The surface this binder covers on its target, a Cupin type-2 domain-containing protein from leotiomyceta, is built mainly from beta strands. Valine, leucine, methionine and aromatic side chains give it a largely nonpolar character, with some charged and polar residues among them and in the neighbouring loops.

Target sequence: MPSTIIRNTASASSSSSEAAPSTRKGDGAHFVGDVWIDAVFADAATATTAVSVANVTFTPCARTNWHTHRDGQVLRVLAGSGWIADKGGEPRRVRTGDMVWSPPGTVHWHGADDGAYMTHLAVTLGTSDWHEAVSDEEYAKKG

The starting design is a 64-residue minibinder that meets this surface with its second and third helices and the loop between them.

Starting sequence: SEREEWRREGRREAEELIAQLPSPKKRKVLRLALEEIMGDPDISRSEVKFFLKILRSLIKRGKR

Backbone model:
């Protein structure tokens, strides 16, 4: 017997006419592990992308490299659990509903917990400067 | 209701702050962020205040 789909009628007209999903895998030069990006908005400026809005999903243990954002970054955790760490500080757990502000020039990483995935909204305000990968030893400092 | 009033006031203040930013691109992405953030029925008053604080910081930096 085939599977039956019960469609969500509240969003049927808008969702049935939307463009195909465009999830892309995060650049291996900027991430450790598997990271998936759903762009909501990105400036296509030829020299650099100054601003963007994306939903970013990290598989367990996956994380960004150390990096900065010229004019800061706002994160809001939409699902799962993860961590953020400023260079020189201790990792801090973040959970669904939490919001993070990383000020301009703050070198940091963020990523999923080792036992859970994480999806967060990322509002990036200015050019990103990507540094080295976050080693397993550094990641283990979360506990 | 009182819950609806502080959410409405928070959104209004956020929109006013965003409008003060000189960069049209930053205004656009922060308006999108506002819609994502304010669209969550479980958002807390402290989270809205935190977002307003971020917006005020961005205005201060943009004036420098």

Every structure and every effect on binding described here is computed, and none is measured. Each variant is made from the running best, initially the starting design, and compared with it. Mutations are always in the binder, and residues of the target are identified as such.

What does V29D, in the second helix, do to the design?

Prediction: A large loss. V29 sits against target F41, V51 and V53, whereas the aspartate variant cannot be placed reliably on the target. Burying a negative charge among these nonpolar side chains probably strips it of water without offering a partner in return.

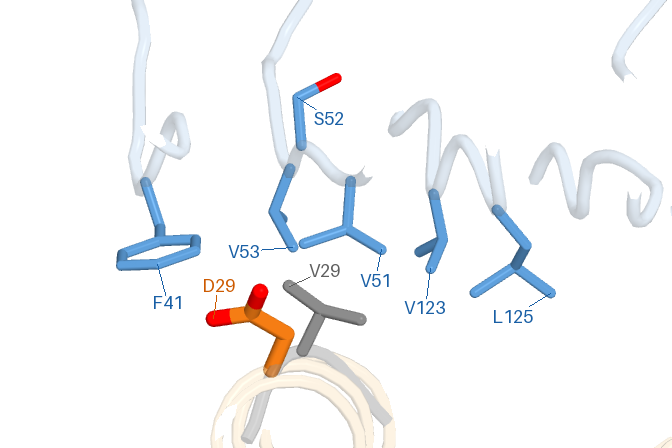
V29D is laid onto the earlier pose near target F41, V51 and V53, with the old side chain gray, the new one orange and target residues blue. Throughout, dashed lines are the polar contacts of just the one model drawn; a bond that most other predictions lack is treated as absent in the text.

How does K25Y, a turn earlier in that helix, fare?

Prediction: It brings a large loss. K25 lies against target D43 and forms a salt bridge with it. With tyrosine there is no dependable model of the complex, so the cause is uncertain, though a bulky, rigid ring may fit poorly here.

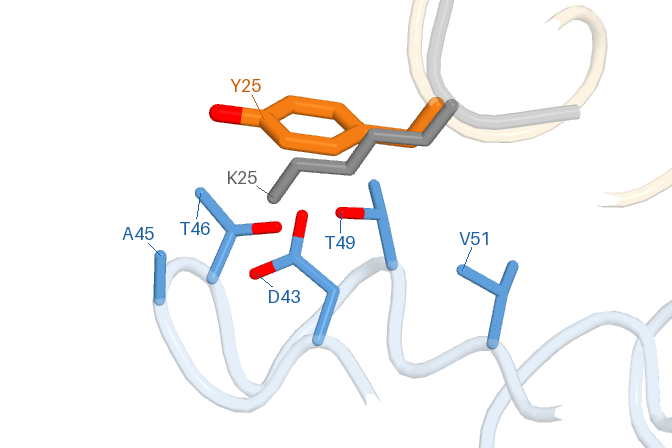
K25Y is shown with target D43, T49 and V51.

What follows from L58E in the third helix?

Prediction: Modelled binding suffers a loss. L58 rests on target L125, and after the mutation the binder's placement is uncertain. A charged glutamate is presumably a poor substitute in a contact between two leucines.

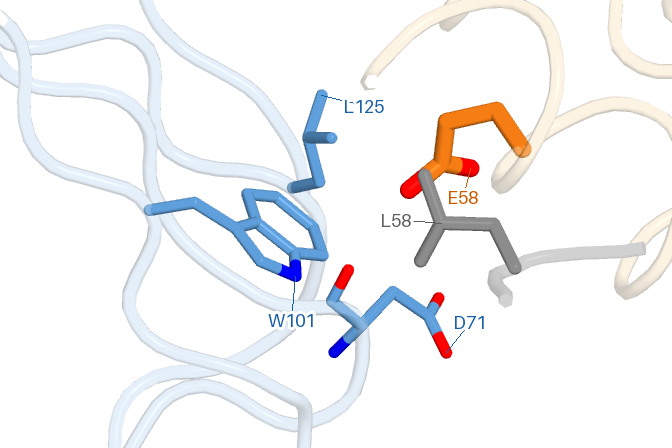
L58E appears with target D71, W101 and L125.

What happens with K28V in the second helix?

Prediction: The loss is large. K28 lies against target F41, while the valine variant has no clear binding arrangement. Lysine's long hydrocarbon stem may reach a ring that valine cannot, and valine is also less suited to a helix.

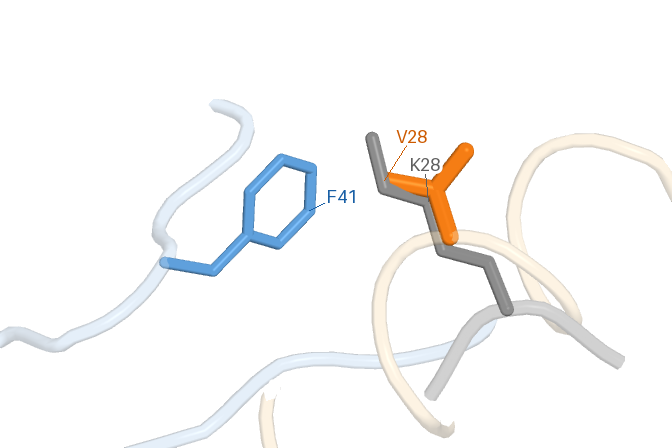
K28V is shown beside target F41.

How does K26Y, also in the second helix, compare?

Prediction: A gain, and K26Y enters the running best. K26 contacts target D71 and forms a salt bridge with it. Tyrosine stays against D71, hydrogen bonds to target R70 and D71, and reaches target V51 and L125. Its combination of a nonpolar ring and a polar hydroxyl seems to suit this boundary between hydrophobic and charged surface.

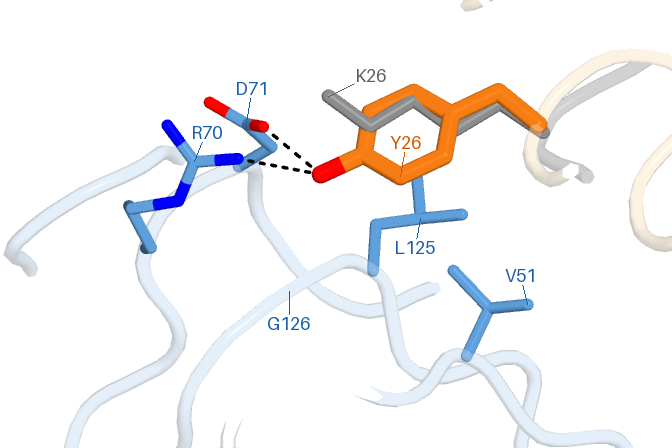
K26Y is shown among target V51, R70, D71 and L125.

What is the effect of F50W in the third helix?

Prediction: The result is a loss. F50 lies on target M99 and W101, and tryptophan keeps both while adding target V100. The contacts alone do not explain the outcome, although the larger ring system may sit less comfortably.

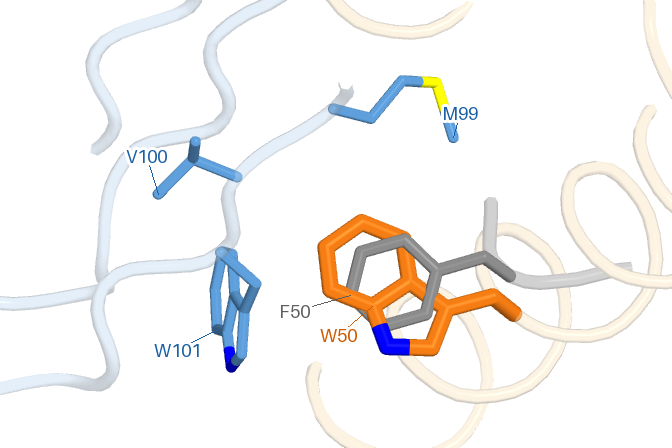
F50W appears with target M99, V100 and W101.

Does I43P, in the connecting loop, make a difference?

Prediction: Essentially no change, so the mutation is not kept. Both isoleucine and proline only graze target R76. Elsewhere, the binder's backbone at I37 and P41 gains hydrogen bonds to R76, and binder E47 meets target M99. However, binder D40 loses its packing and salt bridge with R76, and binder V29 leaves target F41. These shifts may roughly cancel.

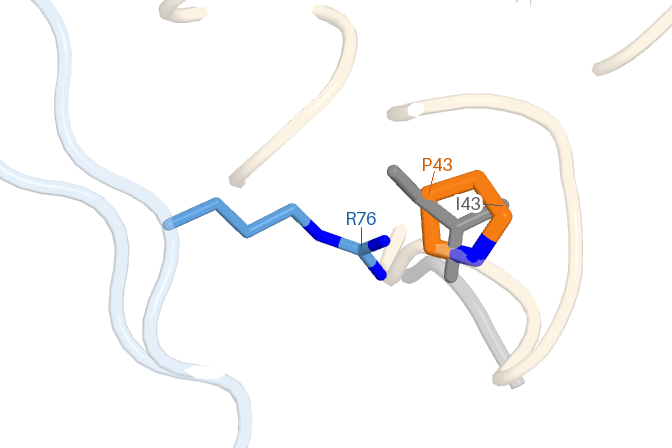
I43P is shown near target R76.

And what of I43W at the same position?

Prediction: This one gives a loss. Tryptophan leans on target R76, which isoleucine hardly reaches, but binder D40 stops packing against that arginine. The new contact may come at the expense of a more useful one.

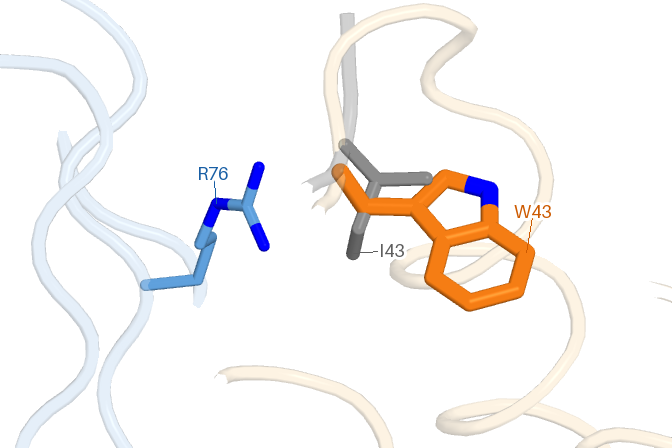
I43W is shown near target R76.

What does the charge reversal E47K do in the third helix?

Prediction: It causes a large loss. E47 forms a salt bridge with target R76, and the lysine variant yields no trustworthy placement. Repulsion between two positive side chains is a likely reason.

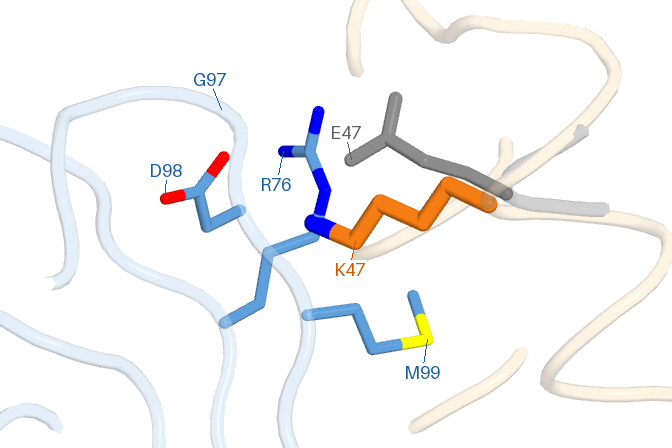
E47K is laid onto the earlier pose beside target R76, D98 and M99.

How does the design respond to I54M, further along that helix?

Prediction: With a loss. Methionine touches target V74 and W101 just as isoleucine does. Binder E47 and F50 pick up contacts with target M99 and V100 respectively, while binder R61 loses a hydrogen bond to the backbone of target R70. That bond or methionine's greater flexibility might matter, but the contacts give no clear answer.

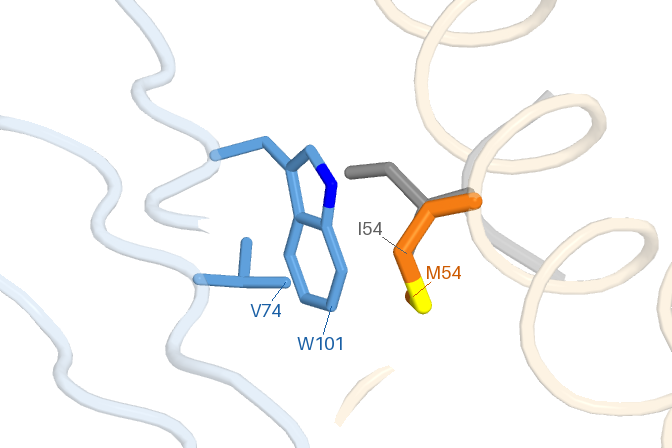
I54M appears with target V74 and W101.

What comes of A33E in the second helix?

Prediction: A large loss follows. The small alanine fits against target V123, and with glutamate the model cannot settle on how the binder sits. A longer, charged side chain probably finds neither room nor a partner on this nonpolar patch.

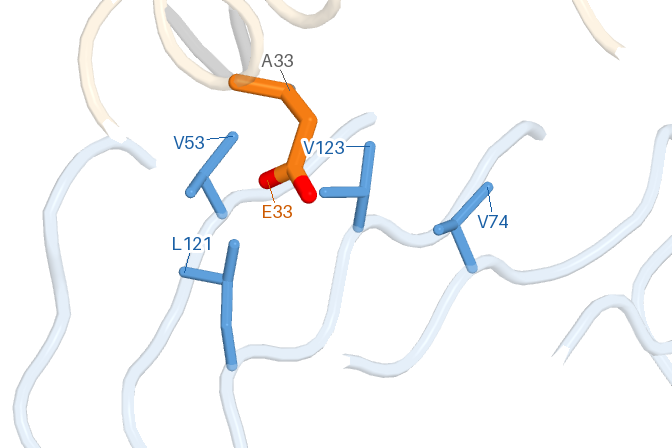
A33E is laid onto the earlier pose near target V53, V74, L121 and V123.

What does D40N, in the loop, change?

Prediction: Computed binding shows a large loss. D40 rests against target R76 and forms a salt bridge with it, whereas asparagine makes only glancing contact. Because the two side chains are similar in size, the negative charge is probably what matters.

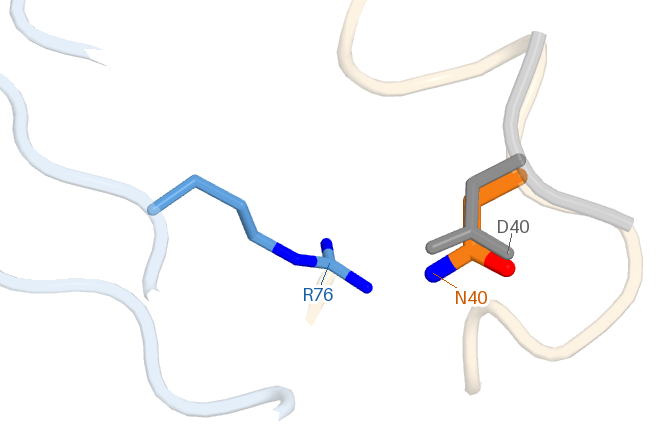
D40N is shown beside target R76.

How does E47Y fare in the third helix?

Prediction: It registers a loss. Tyrosine replaces the salt bridge to target R76 with a hydrogen bond and lies against target R76, D98 and M99. Meanwhile, packing disappears between binder A33 and target V123, and between binder D40 and R76. Making room for the ring may disturb the fit elsewhere.

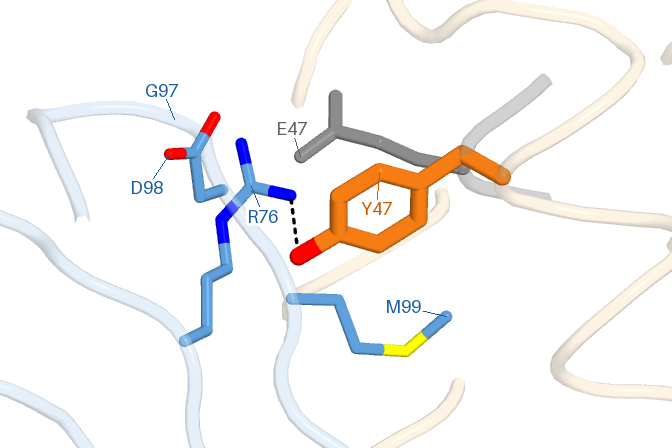
E47Y appears with target R76, D98 and M99.

What is the outcome of F50V, a turn further on?

Prediction: Here the loss is large. Phenylalanine covers target M99 and W101, but valine keeps no consistent contact with the target. Binder L30 also leaves target L125 and binder R61 loses its hydrogen bond to the backbone of target R70, although binder K25 gains one to target T49. Together with F50W, this suggests a site sized for phenylalanine.

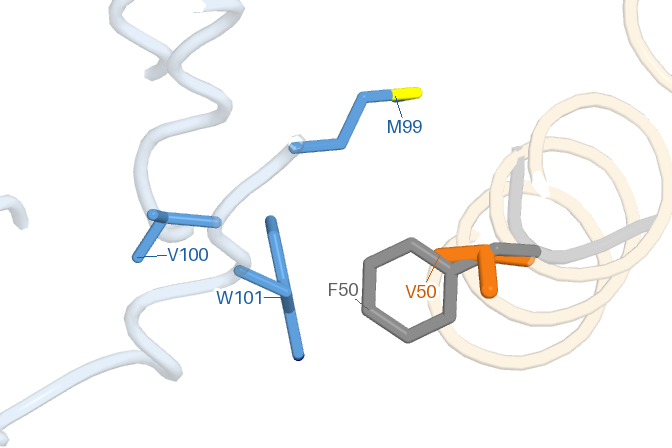
F50V is shown with target M99, V100 and W101.

What does K25H do in the second helix?

Prediction: It produces a large loss. Histidine trades lysine's salt bridge with target D43 for a hydrogen bond and touches target T49. The contacts do not readily account for so large an effect, but histidine and tyrosine together suggest that rings are awkward here.

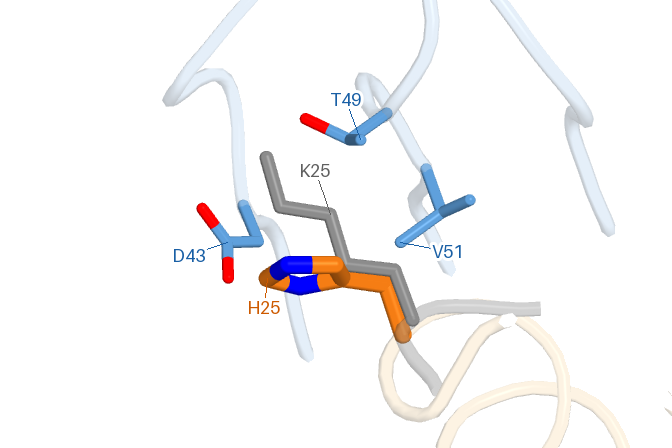
K25H appears with target D43, T49 and V51.

How does E47T compare with the running best?

Prediction: It gives a gain and is carried forward with K26Y. Threonine gives up the salt bridge to target R76 and settles against target M99. Binder K25 gains a hydrogen bond to target T49, and binder D40 no longer packs against R76. A compact, neutral side chain may suit the space by the methionine, avoiding both lysine's charge and tyrosine's bulk.

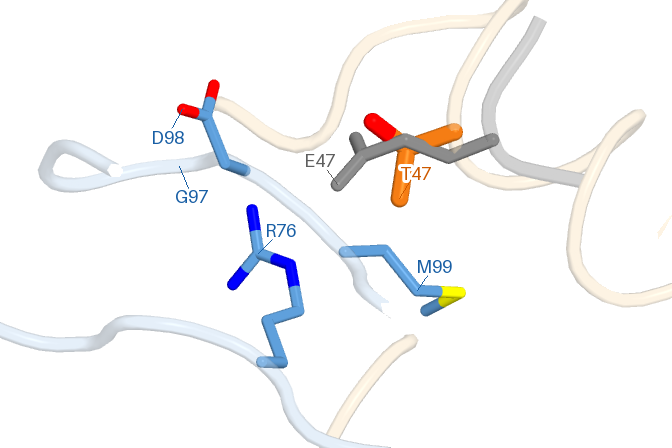
E47T is shown with target R76, D98 and M99.

What results from E36N in the second helix?

Prediction: A gain, making K26Y+E36N+E47T the running best. Asparagine keeps glutamate's contact with target L121 and adds a hydrogen bond to target R76. The shorter amide appears better placed to meet the arginine, even though it carries no charge.

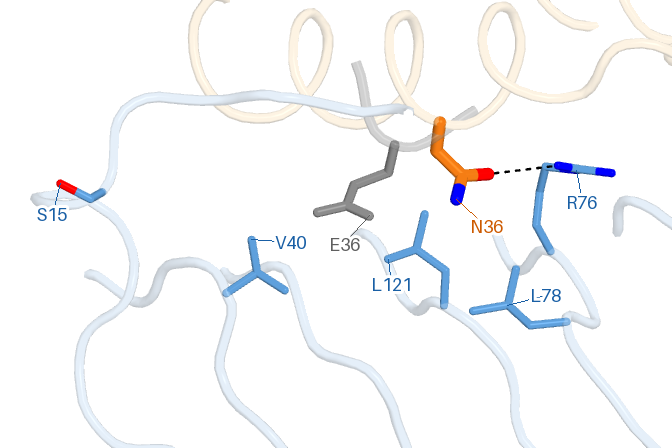
E36N appears with target V40, R76, L78 and L121.

What happens with V29W in the same helix?

Prediction: The variant shows a large loss. In the running best, V29 nestles among target F41, V51, V53 and V123, and with tryptophan no reliable complex emerges. The site probably restricts size as well as charge, so being hydrophobic is not enough.

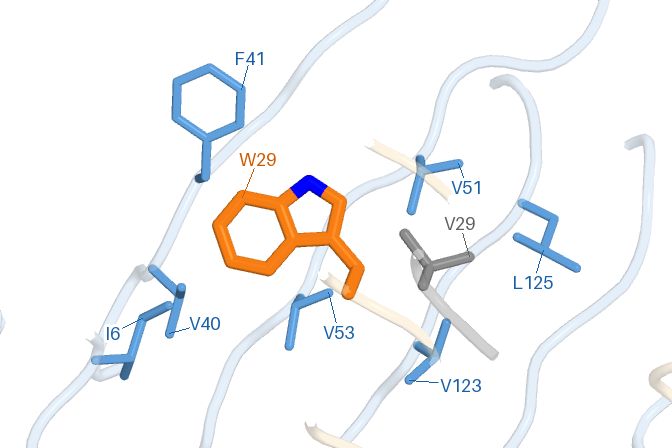
V29W is shown among target F41, V51, V53 and V123.

What is the effect of K25G, a turn earlier?

Prediction: There is a gain, and the running best takes up K25G. Lysine contacts target D43 and V51, with a salt bridge to D43 and a hydrogen bond to target T49, while glycine merely brushes V51. New packing appears between binder Y26 and target T49, binder L30 and target L125, and binder N36 and target R76, though binder I54 leaves target V74. Removing the side chain may let the helix seat more closely, which would also fit the losses with rings here.

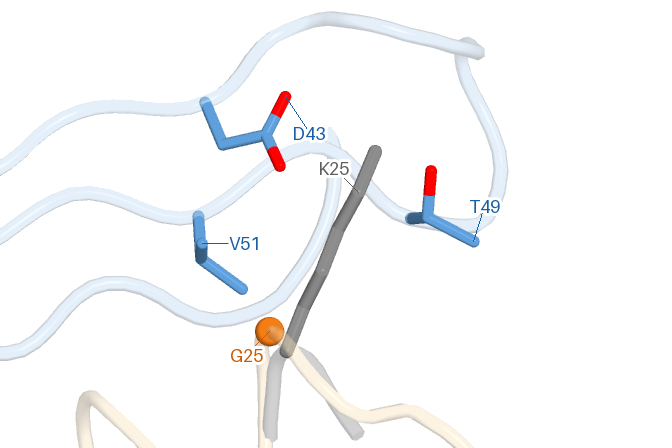
K25G appears with target D43, T49 and V51.

The overall best design is K25G+K26Y+E36N+E47T, a large predicted gain over the start, with a confidently modelled interface.

Final sequence: SEREEWRREGRREAEELIAQLPSPGYRKVLRLALENIMGDPDISRSTVKFFLKILRSLIKRGKR

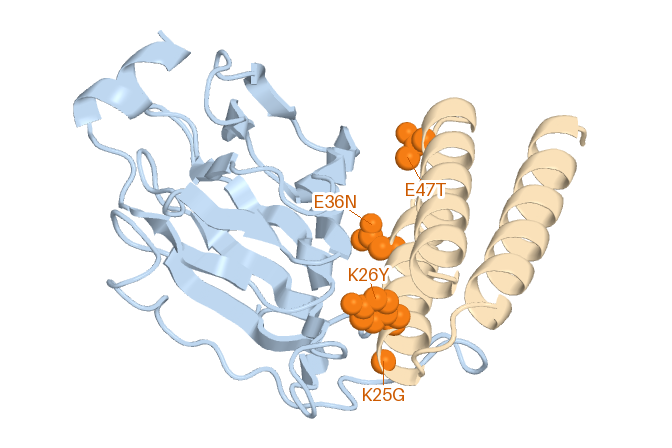
The whole final complex shows the target in pale blue and the binder in pale orange, with side chains that differ from the start as orange spheres.

Against this target, the predictions favor closely sized nonpolar side chains over the strands. On the binder's second helix, that means valine at 29 for target F41, V51, V53 and V123, a small alanine at 33, and the long stem of K28 against target F41. On the third helix, it means phenylalanine at 50 for target M99 and W101, isoleucine at 54 for W101, and leucine at 58 for target L125. Binder L30, L32 and F51 add nonpolar contacts and binder R61 pairs with target D71, but no variant tests these positions.

Around that core, the predictions favor tyrosine at binder position 26, whose ring meets nonpolar surface while it hydrogen bonds, in the final design, to target D71 and the backbone of target G126. Glycine is preferred beside it at 25. Near target R76, the favored binder arrangement is a negative charge at 40, a short hydrogen-bonding amide at 36, and a compact threonine at 47 resting on target M99.

The changes to avoid, by these predictions, are negative charges at binder positions 29, 33 and 58, a positive charge at 47, and removal of the charge at 40. Large rings at 25, 29, 43 and 47 are also disfavored, as are valine at 28, methionine at 54, and either tryptophan or valine at 50. Salt bridges are best judged individually: the one from binder D40 appears important, while those from positions 25, 26 and 47 can each be exchanged for a predicted gain when the replacement fits its site.